# Notes on a Minibinder Against a DUF3990 Domain-Containing Protein

The target is a DUF3990 domain-containing protein from Bacteroidales.

Target sequence: MKLYHGSNIIIEQIDLSKCKPYKDFGQGFYLTEIKEQVEQMARRTSAIYGGEAVVTEFEFDETALKTLSVKTFEDPNEEWALFVMANRSRKNMQPTHSFDIVIGPVADDTIATLFRNFDDGIIDLQMLVNGLKYKKVSSQYFFHSAKAIKYLHRI

Starting binder sequence: SYEEELALLFGNDKELYKLFQKVLRLGKRSKNPKVKKAFKRFIRDLSYEYVDPGPSPGWSYVPDLKSIVLTPNARKKVRKKLRSFIRYLKKNQ

The predicted pose of the binder on its target:
């Protein structure tokens, strides 16, 4: 299947050592099947840091899903929210999981606002989870390990 | 930490670095609990906006914060936020 990444740089080879920690599913490489989402993120990145908006395309060998350790979240539910918060916490100096690949909802700007309000104490966990209940969001594909990266081929 | 990331990002801009250091000084010296909470929230939110902007998957790599020069529009917005928060901190010492 085809997956996309958007940024202000051309990605010739994936380098996991350059990946930012404390993201939704932790440190690793994030892709989506929805090109328009990464086009928006590429424009956002270039608007802050300069350069040009770049979309990089990958072919994903889906046999990885049968071979590697994979976690899948179907919906932005309580389990997903707790997982995201654990991975985003700068109090967790070590990786919070050892999955090779994680597939699950993207936290859009509306969901990001719910997380911020929870972190600020404006809403509690039940209010956060209730706010997620009717959200329809696209999935992101997270590649955590060097083994997982071997199933991605730049096109 | 958020502070370290922001210091690296702003380190390439003499005016923003000076403003940011003033925010740190005024925020850290405050003994007012409401100001302390506002300071921590300001630093976190500023980092989310300019170091870790928004949702993946458009932002997997750590930016080279030491080499980045913010665009003119981003710089203008950061300067305004820093100046506004400095006014808040001065009024609520």
């Amino acid at each position: 299947m085809k997956l996309y990444h958007g940024s202000n740089i051309i990605i010739e080879q994936i380098d996991l050592s350059k990946c930012k920690p404390y993201k939704d599913f932790g440190q690793g490489f994030y892709l989506t099947e929805i090109k328009e989402q990464v086009e928006q993120m590429a424009r956002r990145t270039s608007a802050i840091y300069g350069g040009e908006a770049v979309v990089t395309e990958f072919e994903f060998d889906e046999t990885a899903l049968k071979t590697l350790s994979v976690k899948t979240f179907e919906d932005p539910n309580e389990e997903w929210a707790l997982f995201v918060m654990a991975n985003r916490s700068r109090k967790n100096m070590q990786p919070t999981h050892s999955f090779d690949i994680v597939i699950g909802p993207v936290a859009d700007d509306t969901i990001a606002t719910l997380f911020r309000n929870f972190d600020d104490g404006i809403i509690d966990l039940q209010m956060l989870v209730n706010g997620l209940k009717y959200k329809k969001v696209s999935s992101q594909y997270f590649f955590h390990s060097a083994k997982a990266i071997k199933y991605l081929h730049r096109i | 930490s958020y502070e370290e990331e922001l210091a690296l990002l702003f380190g390439n801009d003499k005016e923003l670095y000076k403003l940011f250091q003033k925010v740190l000084r005024l925020g850290k010296r405050s003994k007012n609990p409401k100001v302390k909470k506002a300071f921590k929230r300001f630093i976190r939110d500023l980092s989310y906006e300019y170091v870790d902007p928004g949702p993946s998957p458009g932002w997997s790599y750590v930016p080279d914060l030491k080499s980045i020069v913010l665009t003119p529009n981003a710089r203008k917005k950061v300067r305004k936020k820093l100046r506004s928060f400095i006014r808040y901190l001065k009024k609520n010492q």

Every structure and every outcome below is computed, with each effect read from how a structure prediction model scores the interface; nothing here is measured.

## D45Q, Y50F and L70R

Effect on affinity, D45Q with Y50F and L70R: predicted to be strongly detrimental. The starting design remains the baseline. In it, Asp45 on helix 3 lies lightly against target Arg116, Tyr50 packs on target Ile48 while its backbone hydrogen-bonds to target Tyr49, and loop residue Leu70 also packs on Ile48. The model finds no reliable placement for the triple variant, so its new contacts cannot be read. One plausible contributor is the charged arginine replacing a greasy leucine beside Ile48, but the three substitutions are not separated.

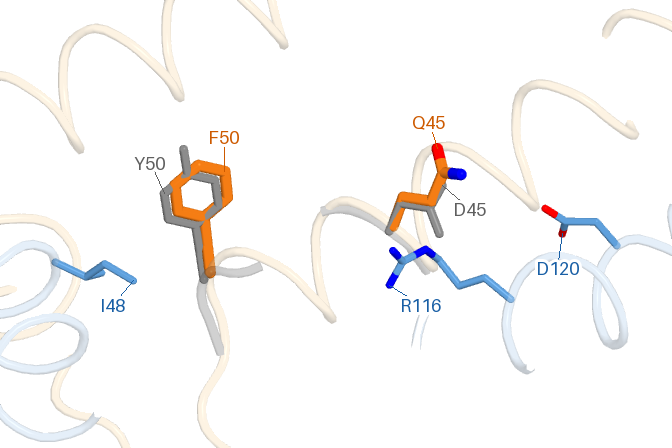
Close-up of Y50F and D45Q laid onto the earlier design's pose, with the old side chains in gray, the new ones in orange and target residues Ile48, Arg116 and Asp120 in blue. Throughout, dashed lines are the polar contacts of just the one model drawn; the text counts only contacts that most of the models share.

## E5R, G54A and P63G

The E5R, G54A, P63G variant of this binder is predicted to be much weaker than the baseline, which stays in place. Glu5 on helix 1 forms salt bridges with target Lys20 and Arg90; Arg5 instead sits near Arg90 with the same charge. In the loops, Ala54 gains a backbone hydrogen bond to target Arg44, while Gly63 loses the packing that Pro63 has on target Tyr49. Asp52 picks up a salt bridge with Lys20, and the Val51 backbone a hydrogen bond to it. Charge repulsion at position 5 probably contributes, though the loop substitutions may share the blame.

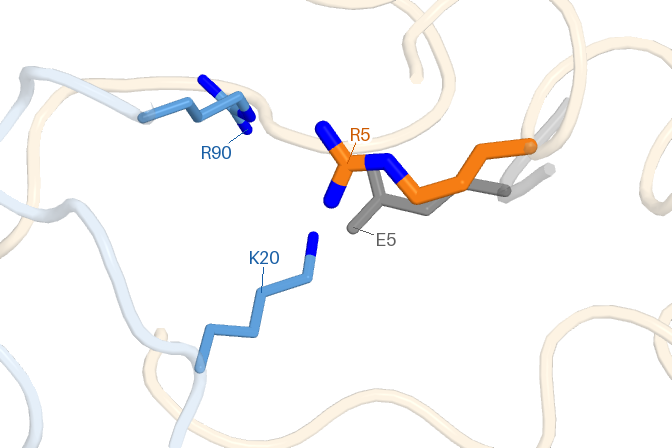
Close-up of E5R beside target residues Lys20 and Arg90.

## V51I, L70Q and A74R

As a variant of the baseline, V51I with L70Q and A74R is predicted to be a far weaker binder of the target, and the baseline is unchanged. Val51, at the end of helix 3, lightly touches target Lys20 and Tyr49. Leu70 in the loop and Ala74 on helix 4 both pack on target Ile48. No trustworthy pose emerges for the variant. Polar Gln70 and charged Arg74 both replace nonpolar side chains next to Ile48, a likely mismatch, but the result cannot be assigned to either one.

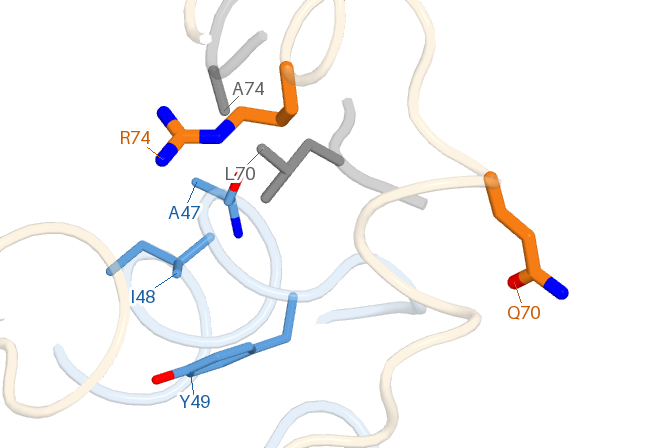
Close-up of A74R and L70Q near target residues Ala47, Ile48 and Tyr49.

## S47N and P55A

Effect on affinity, S47N with P55A: predicted to be beneficial. This variant becomes the new baseline. Residue 47 on helix 3 grazes target Arg90 both before and after. Loop residue 55 makes only light contacts, which shift from the Met41, Arg44 and Ala107 to Asp109 area toward Lys23, Asp24, Arg88 and Gln140. The clearer gains are elsewhere on helix 3: Asp45 forms a salt bridge with target Arg116, and Arg41 hydrogen-bonds to target Asn117 despite lying near the like-charged Arg116. These polar contacts may explain the gain, but neither substitution can claim it alone.

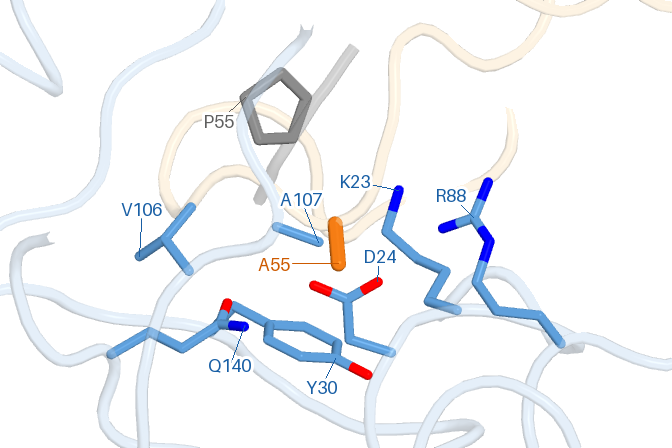
Close-up of P55A with target residues Lys23, Asp24, Tyr30, Arg88, Val106, Ala107 and Gln140.

## N47S and P57L

The N47S, P57L variant of this binder is predicted to be weaker than the baseline, which is kept. Ser47 loses even the light touch on target Arg90. In the loop, Pro57 packs on target Tyr30, Leu31 and Thr32, with a backbone hydrogen bond to target His5. Leu57 packs on Thr32, Gln37 and Val106 instead, and the hydrogen bond to His5 passes to the backbone of Gly58. Trp59 gains packing on target Ser7. Farther away, Glu5 loses its salt bridge with Lys20, Tyr48 its packing on Ala112, and Tyr61 its packing on Asp15. Those distant losses may outweigh the local exchange, although the pair leaves the cause unresolved.

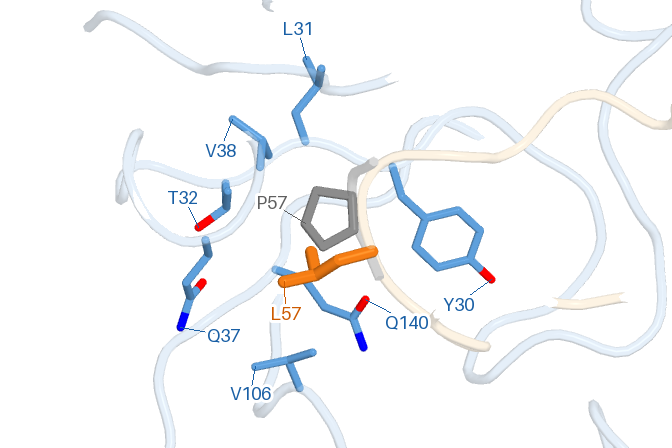
Close-up of P57L with target residues Tyr30, Leu31, Thr32, Gln37, Val38, Val106 and Gln140.

## P63A and L70F

As a variant of the baseline, P63A with L70F is predicted to be a far weaker binder, so the baseline stands. Pro63 packs on target Tyr49, whereas the smaller Ala63 makes no lasting contact. Phe70 still packs on Ile48, as Leu70 does. Asn47 gains a hydrogen bond to Arg90, but Glu5 loses its salt bridge with Lys20 and the Pro57 backbone its hydrogen bond to His5. The lost nonpolar surface at position 63 is a reasonable suspect; an effect of Phe70 remains possible.

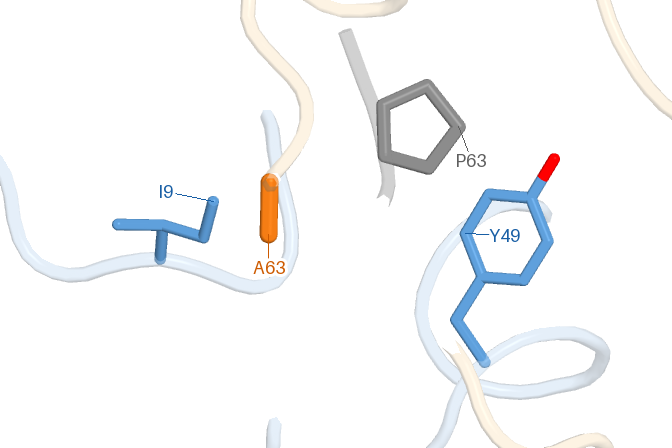
Close-up of P63A near target residues Ile9 and Tyr49.

## L9I and R41N

Effect on affinity, L9I with R41N: predicted to be detrimental. The baseline does not change. On helix 1, Ile9 packs on target Tyr49, which Leu9 only brushes. On helix 3, Arg41 has a salt bridge with target Asp120 and a hydrogen bond to Asn117; Asn41 keeps just a light touch on Asp120. Asparagine carries no charge, so losing the salt bridge is the likeliest reason, with the caveat that L9I changes at the same time.

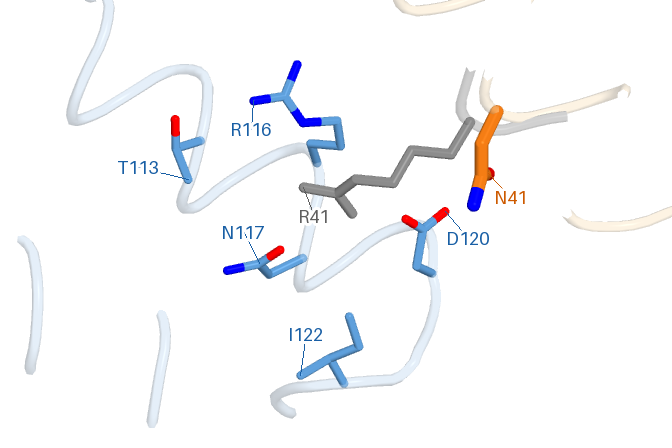
Close-up of R41N with target residues Thr113, Arg116, Asn117, Asp120 and Ile122.

## A55G and T71S

The A55G, T71S variant of this binder is predicted to be weaker than the baseline, which carries on. Residue 55 touches the target only lightly in either form. Thr71, in the loop before helix 4, hydrogen-bonds through its side chain to the backbone of target Ala47, pairs backbone to backbone with Ile48, and packs on both residues. Ser71 keeps both hydrogen bonds but loses the packing. Serine lacks threonine's methyl group, which probably matters here, though A55G may contribute too.

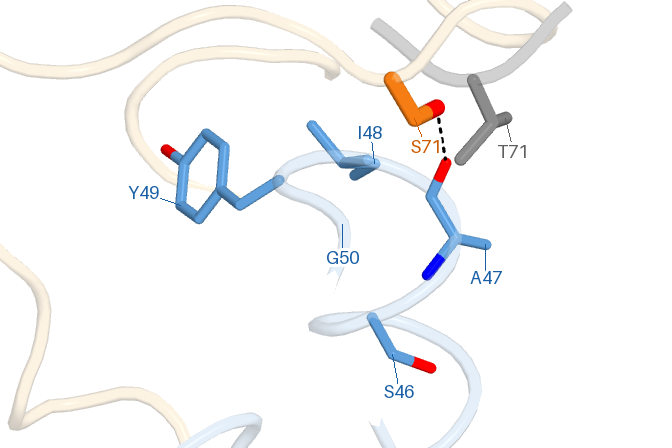
Close-up of T71S with target residues Ser46, Ala47, Ile48, Tyr49 and Gly50.

## Y50W, A55V and V62S

As a variant of the baseline, Y50W with A55V and V62S is predicted to be a much weaker binder of the target, and the baseline holds. Tyr50 packs on Ile48 and hydrogen-bonds through its backbone to Tyr49. Ala55 makes light contacts, and Val62 packs on target Lys20 while pairing backbone to backbone with Lys18. The variant has no dependable pose, so the contacts cannot show which of the three substitutions does the damage.

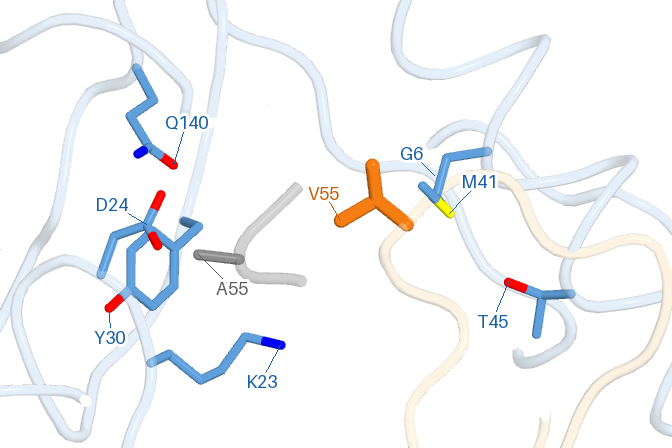
Close-up of A55V laid onto the earlier design's pose, with target residues Gly6, Lys23, Asp24, Tyr30, Met41, Thr45 and Gln140.

## G58K

Effect on affinity, G58K: predicted to be detrimental. The baseline is retained. Gly58 sits in the loop, lightly touching target His5, Gly6, Ser7, Met41 and Thr45. Lys58 reaches toward Lys23, Tyr30, Ala107 and Gln140 without gaining firm contact. Meanwhile Tyr48 loses its hydrogen bond to Asp109 and its packing on Ala112, and the Pro57 backbone loses its bond to His5. As the only substitution, G58K accounts for the predicted loss; a long, positive side chain near Lys23 is probably a poor match.

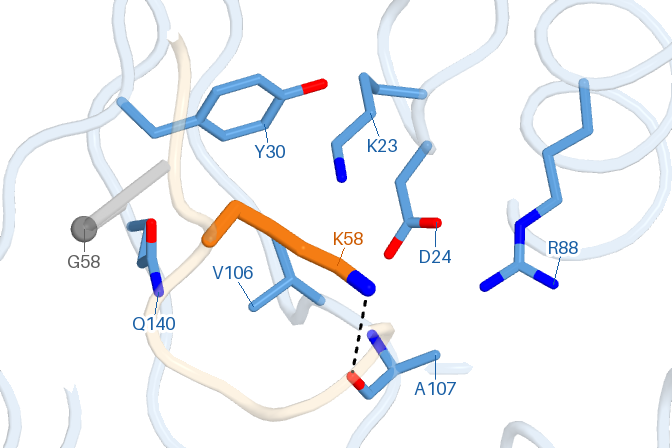
Close-up of G58K, with the old binder laid onto the new pose, and target residues Lys23, Asp24, Tyr30, Arg88, Val106, Ala107 and Gln140.

## E5W and T71E

The E5W, T71E variant of this binder is predicted to be far weaker than the baseline, which remains. Trp5 packs on target Pro21 and Arg90 but gives up the salt bridges Glu5 makes with Lys20 and Arg90. Glu71 still packs on Ala47 and Ile48 and keeps the backbone pairing, yet loses the side-chain hydrogen bond to the backbone of Ala47. Arg41 also loses its hydrogen bond to Asn117. Removing a negative charge from a positive patch likely hurts, but the share owed to T71E is unknown.

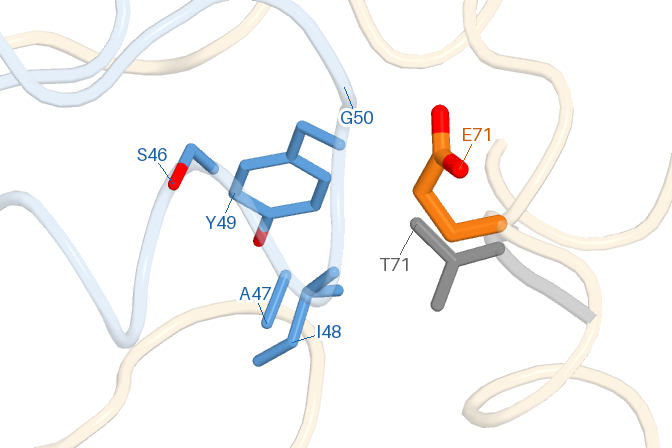
Close-up of T71E with target residues Ser46, Ala47, Ile48, Tyr49 and Gly50.

## S60R

As a variant of the baseline, S60R is predicted to be a far weaker binder of the target. The baseline stays the same. Loop residue Ser60 packs on target His5 and Phe29, and its side chain hydrogen-bonds to His5 and to the backbone of Tyr30. Arg60 retains only the backbone-to-backbone hydrogen bond with Lys20. Tyr48 also loses its contacts with Asp109 and Ala112. With a single substitution, the effect belongs to S60R: arginine is probably too large and too positive for a site that suits a small polar side chain.

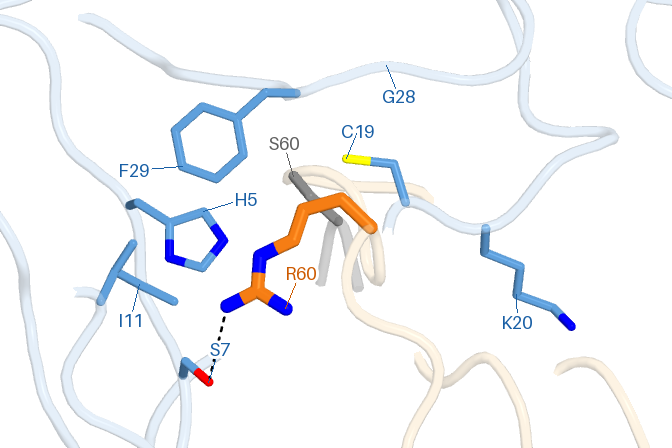
Close-up of S60R with target residues His5, Ser7, Ile11, Cys19, Lys20, Gly28 and Phe29.

## Y2T

Effect on affinity, Y2T: none expected. The baseline is left as it is. Tyr2, near the start of helix 1, packs on target Arg90, and Thr2 does the same. Leu70 gains packing on Tyr49. The aromatic ring appears dispensable here, presumably because the smaller side chain preserves the one contact.

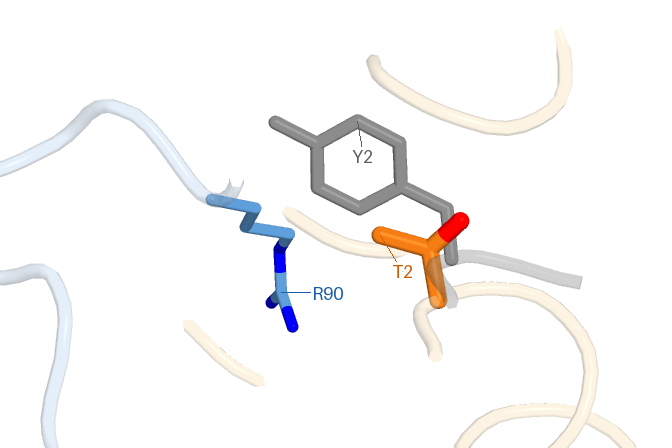
Close-up of Y2T beside target residue Arg90.

## K37L, A55P and P57I

The K37L, A55P, P57I variant of this binder is predicted to be stronger than the baseline, and it takes over that role. Residue 37 on helix 3 has no lasting contact in either form. Pro55, the starting residue restored, packs on target Met41. Ile57 packs on Thr32, Gln37 and Met41, replacing Pro57's contacts with Tyr30 and Leu31 and its backbone bond to His5. Glu5 loses its salt bridge with Lys20, and Arg41 its bond to Asn117. Added nonpolar packing on Met41 may compensate, but the three substitutions are not tested apart.

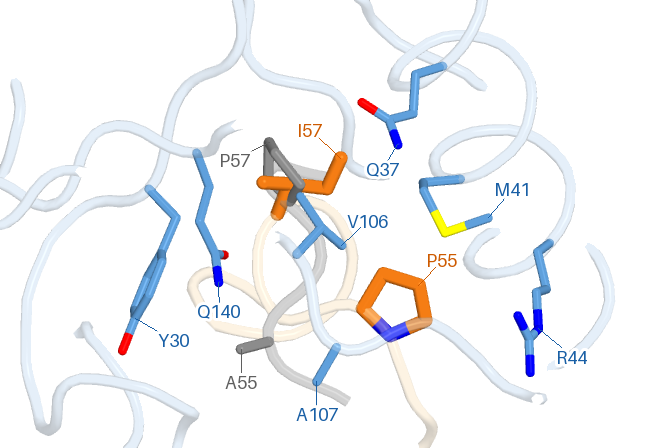
Close-up of P57I and A55P with target residues Tyr30, Gln37, Met41, Arg44, Val106, Ala107 and Gln140.

## V62K

As a variant of the baseline, V62K is predicted to be an equally effective binder of the target, so the baseline is not replaced. Val62 packs on target Lys20 and Tyr49. Lys62 loses Tyr49 but packs on Lys18, Cys19, Lys20 and Pro21, and its side chain hydrogen-bonds to the backbone of Ser17. Elsewhere, Lys40 gains a salt bridge with Asp120 while Asp52 loses one with Arg90. The extra contact is perhaps offset by placing a positive charge among target lysines.

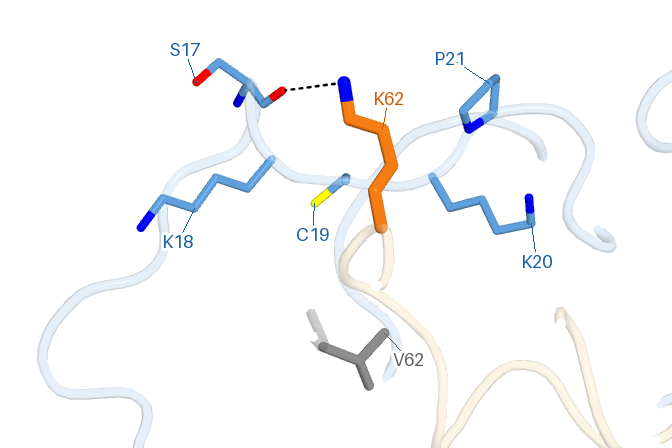
Close-up of V62K, with the old binder laid onto the new pose, and target residues Ser17, Lys18, Cys19, Lys20 and Pro21.

## P53V

Effect on affinity, P53V: predicted to be beneficial. This variant is the new baseline. Pro53, just after helix 3, offers a backbone hydrogen bond to target Lys23. Val53 gives that up and packs on target Arg44, Ile48 and Tyr49. Lys40 gains a salt bridge with Asp120 and Arg41 a hydrogen bond to Asn117, while Asp52 loses its salt bridge with Lys23. The gain belongs to this one substitution, probably through valine's nonpolar packing near Ile48.

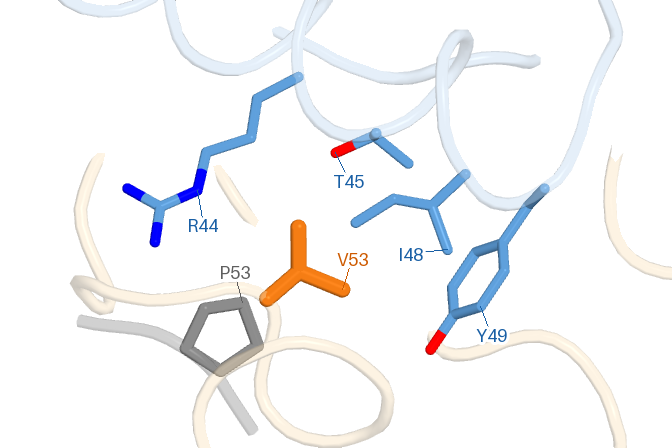
Close-up of P53V with target residues Arg44, Thr45, Ile48 and Tyr49.

## L37W, R44L and Y48L

The L37W, R44L, Y48L variant of this binder is predicted to be much weaker than the baseline, which is not displaced. All three positions lie on helix 3. Trp37 packs on target Ile122 rather than Asp120. Leu44 loses the salt bridges Arg44 makes with Asp119 and Asp120. Leu48 still packs on Ala112 but loses Tyr48's hydrogen bond to Asp109. Lost charge pairing and polarity opposite these acidic residues likely explain much of the drop, though not which substitution matters most.

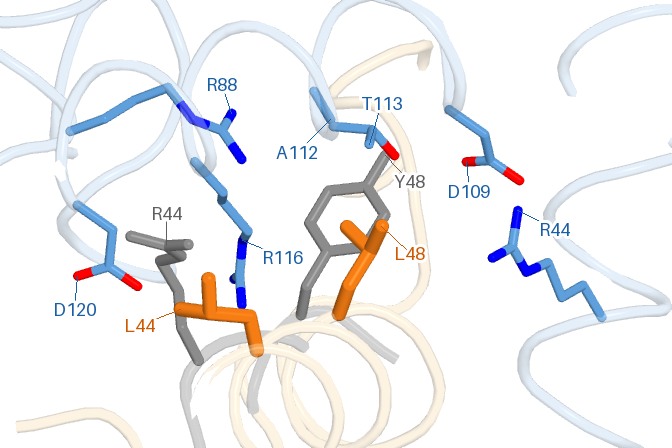
Close-up of Y48L and R44L with target residues Arg44, Arg88, Asp109, Ala112, Thr113, Arg116 and Asp120.

## The overall best design

The best design is the P53V variant, predicted to be a far stronger binder than the start. It differs from the start by K37L, S47N, P53V and P57I.

Final binder sequence: SYEEELALLFGNDKELYKLFQKVLRLGKRSKNPKVKLAFKRFIRDLNYEYVDVGPSIGWSYVPDLKSIVLTPNARKKVRKKLRSFIRYLKKNQ

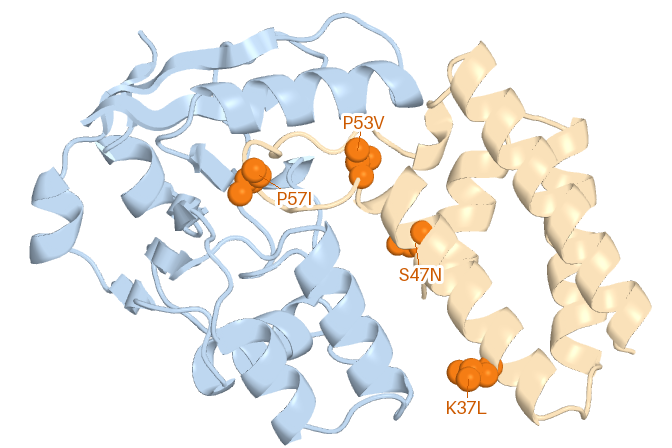
The whole final complex, with the target in pale blue, the binder in pale orange and the side chains that differ from the start as orange spheres.

## What this target wants from a binder

The predictions favor matching charge on two faces. Toward target Asp119 and Asp120, helix 3 does best with positive side chains at 40, 41 and 44, with Tyr48 reaching Asp109. Toward Lys20, Arg88 and Arg90, negative Glu5 and Asp52 fit; both replacements tried at position 5 accompany large predicted losses.

Around Ile48 and Tyr49, the predictions favor nonpolar contact from positions 53, 63, 70 and 74, plus Thr71, which adds hydrogen bonds. Val53 has the clearest support, since it is tested alone. Charged or polar residues at 70 and 74 look risky, but so does Phe70, and all come from combined variants. Tyr50 is best left alone on similarly tangled evidence. Ile57 appears in a favorable combination and Leu57 in an unfavorable one, so greasiness alone does not settle that position.

The firmest warnings come from single substitutions: keep residue 60 small and polar, and avoid lysine at 58. Positions 2 and 62 look tolerant of the one change tried at each.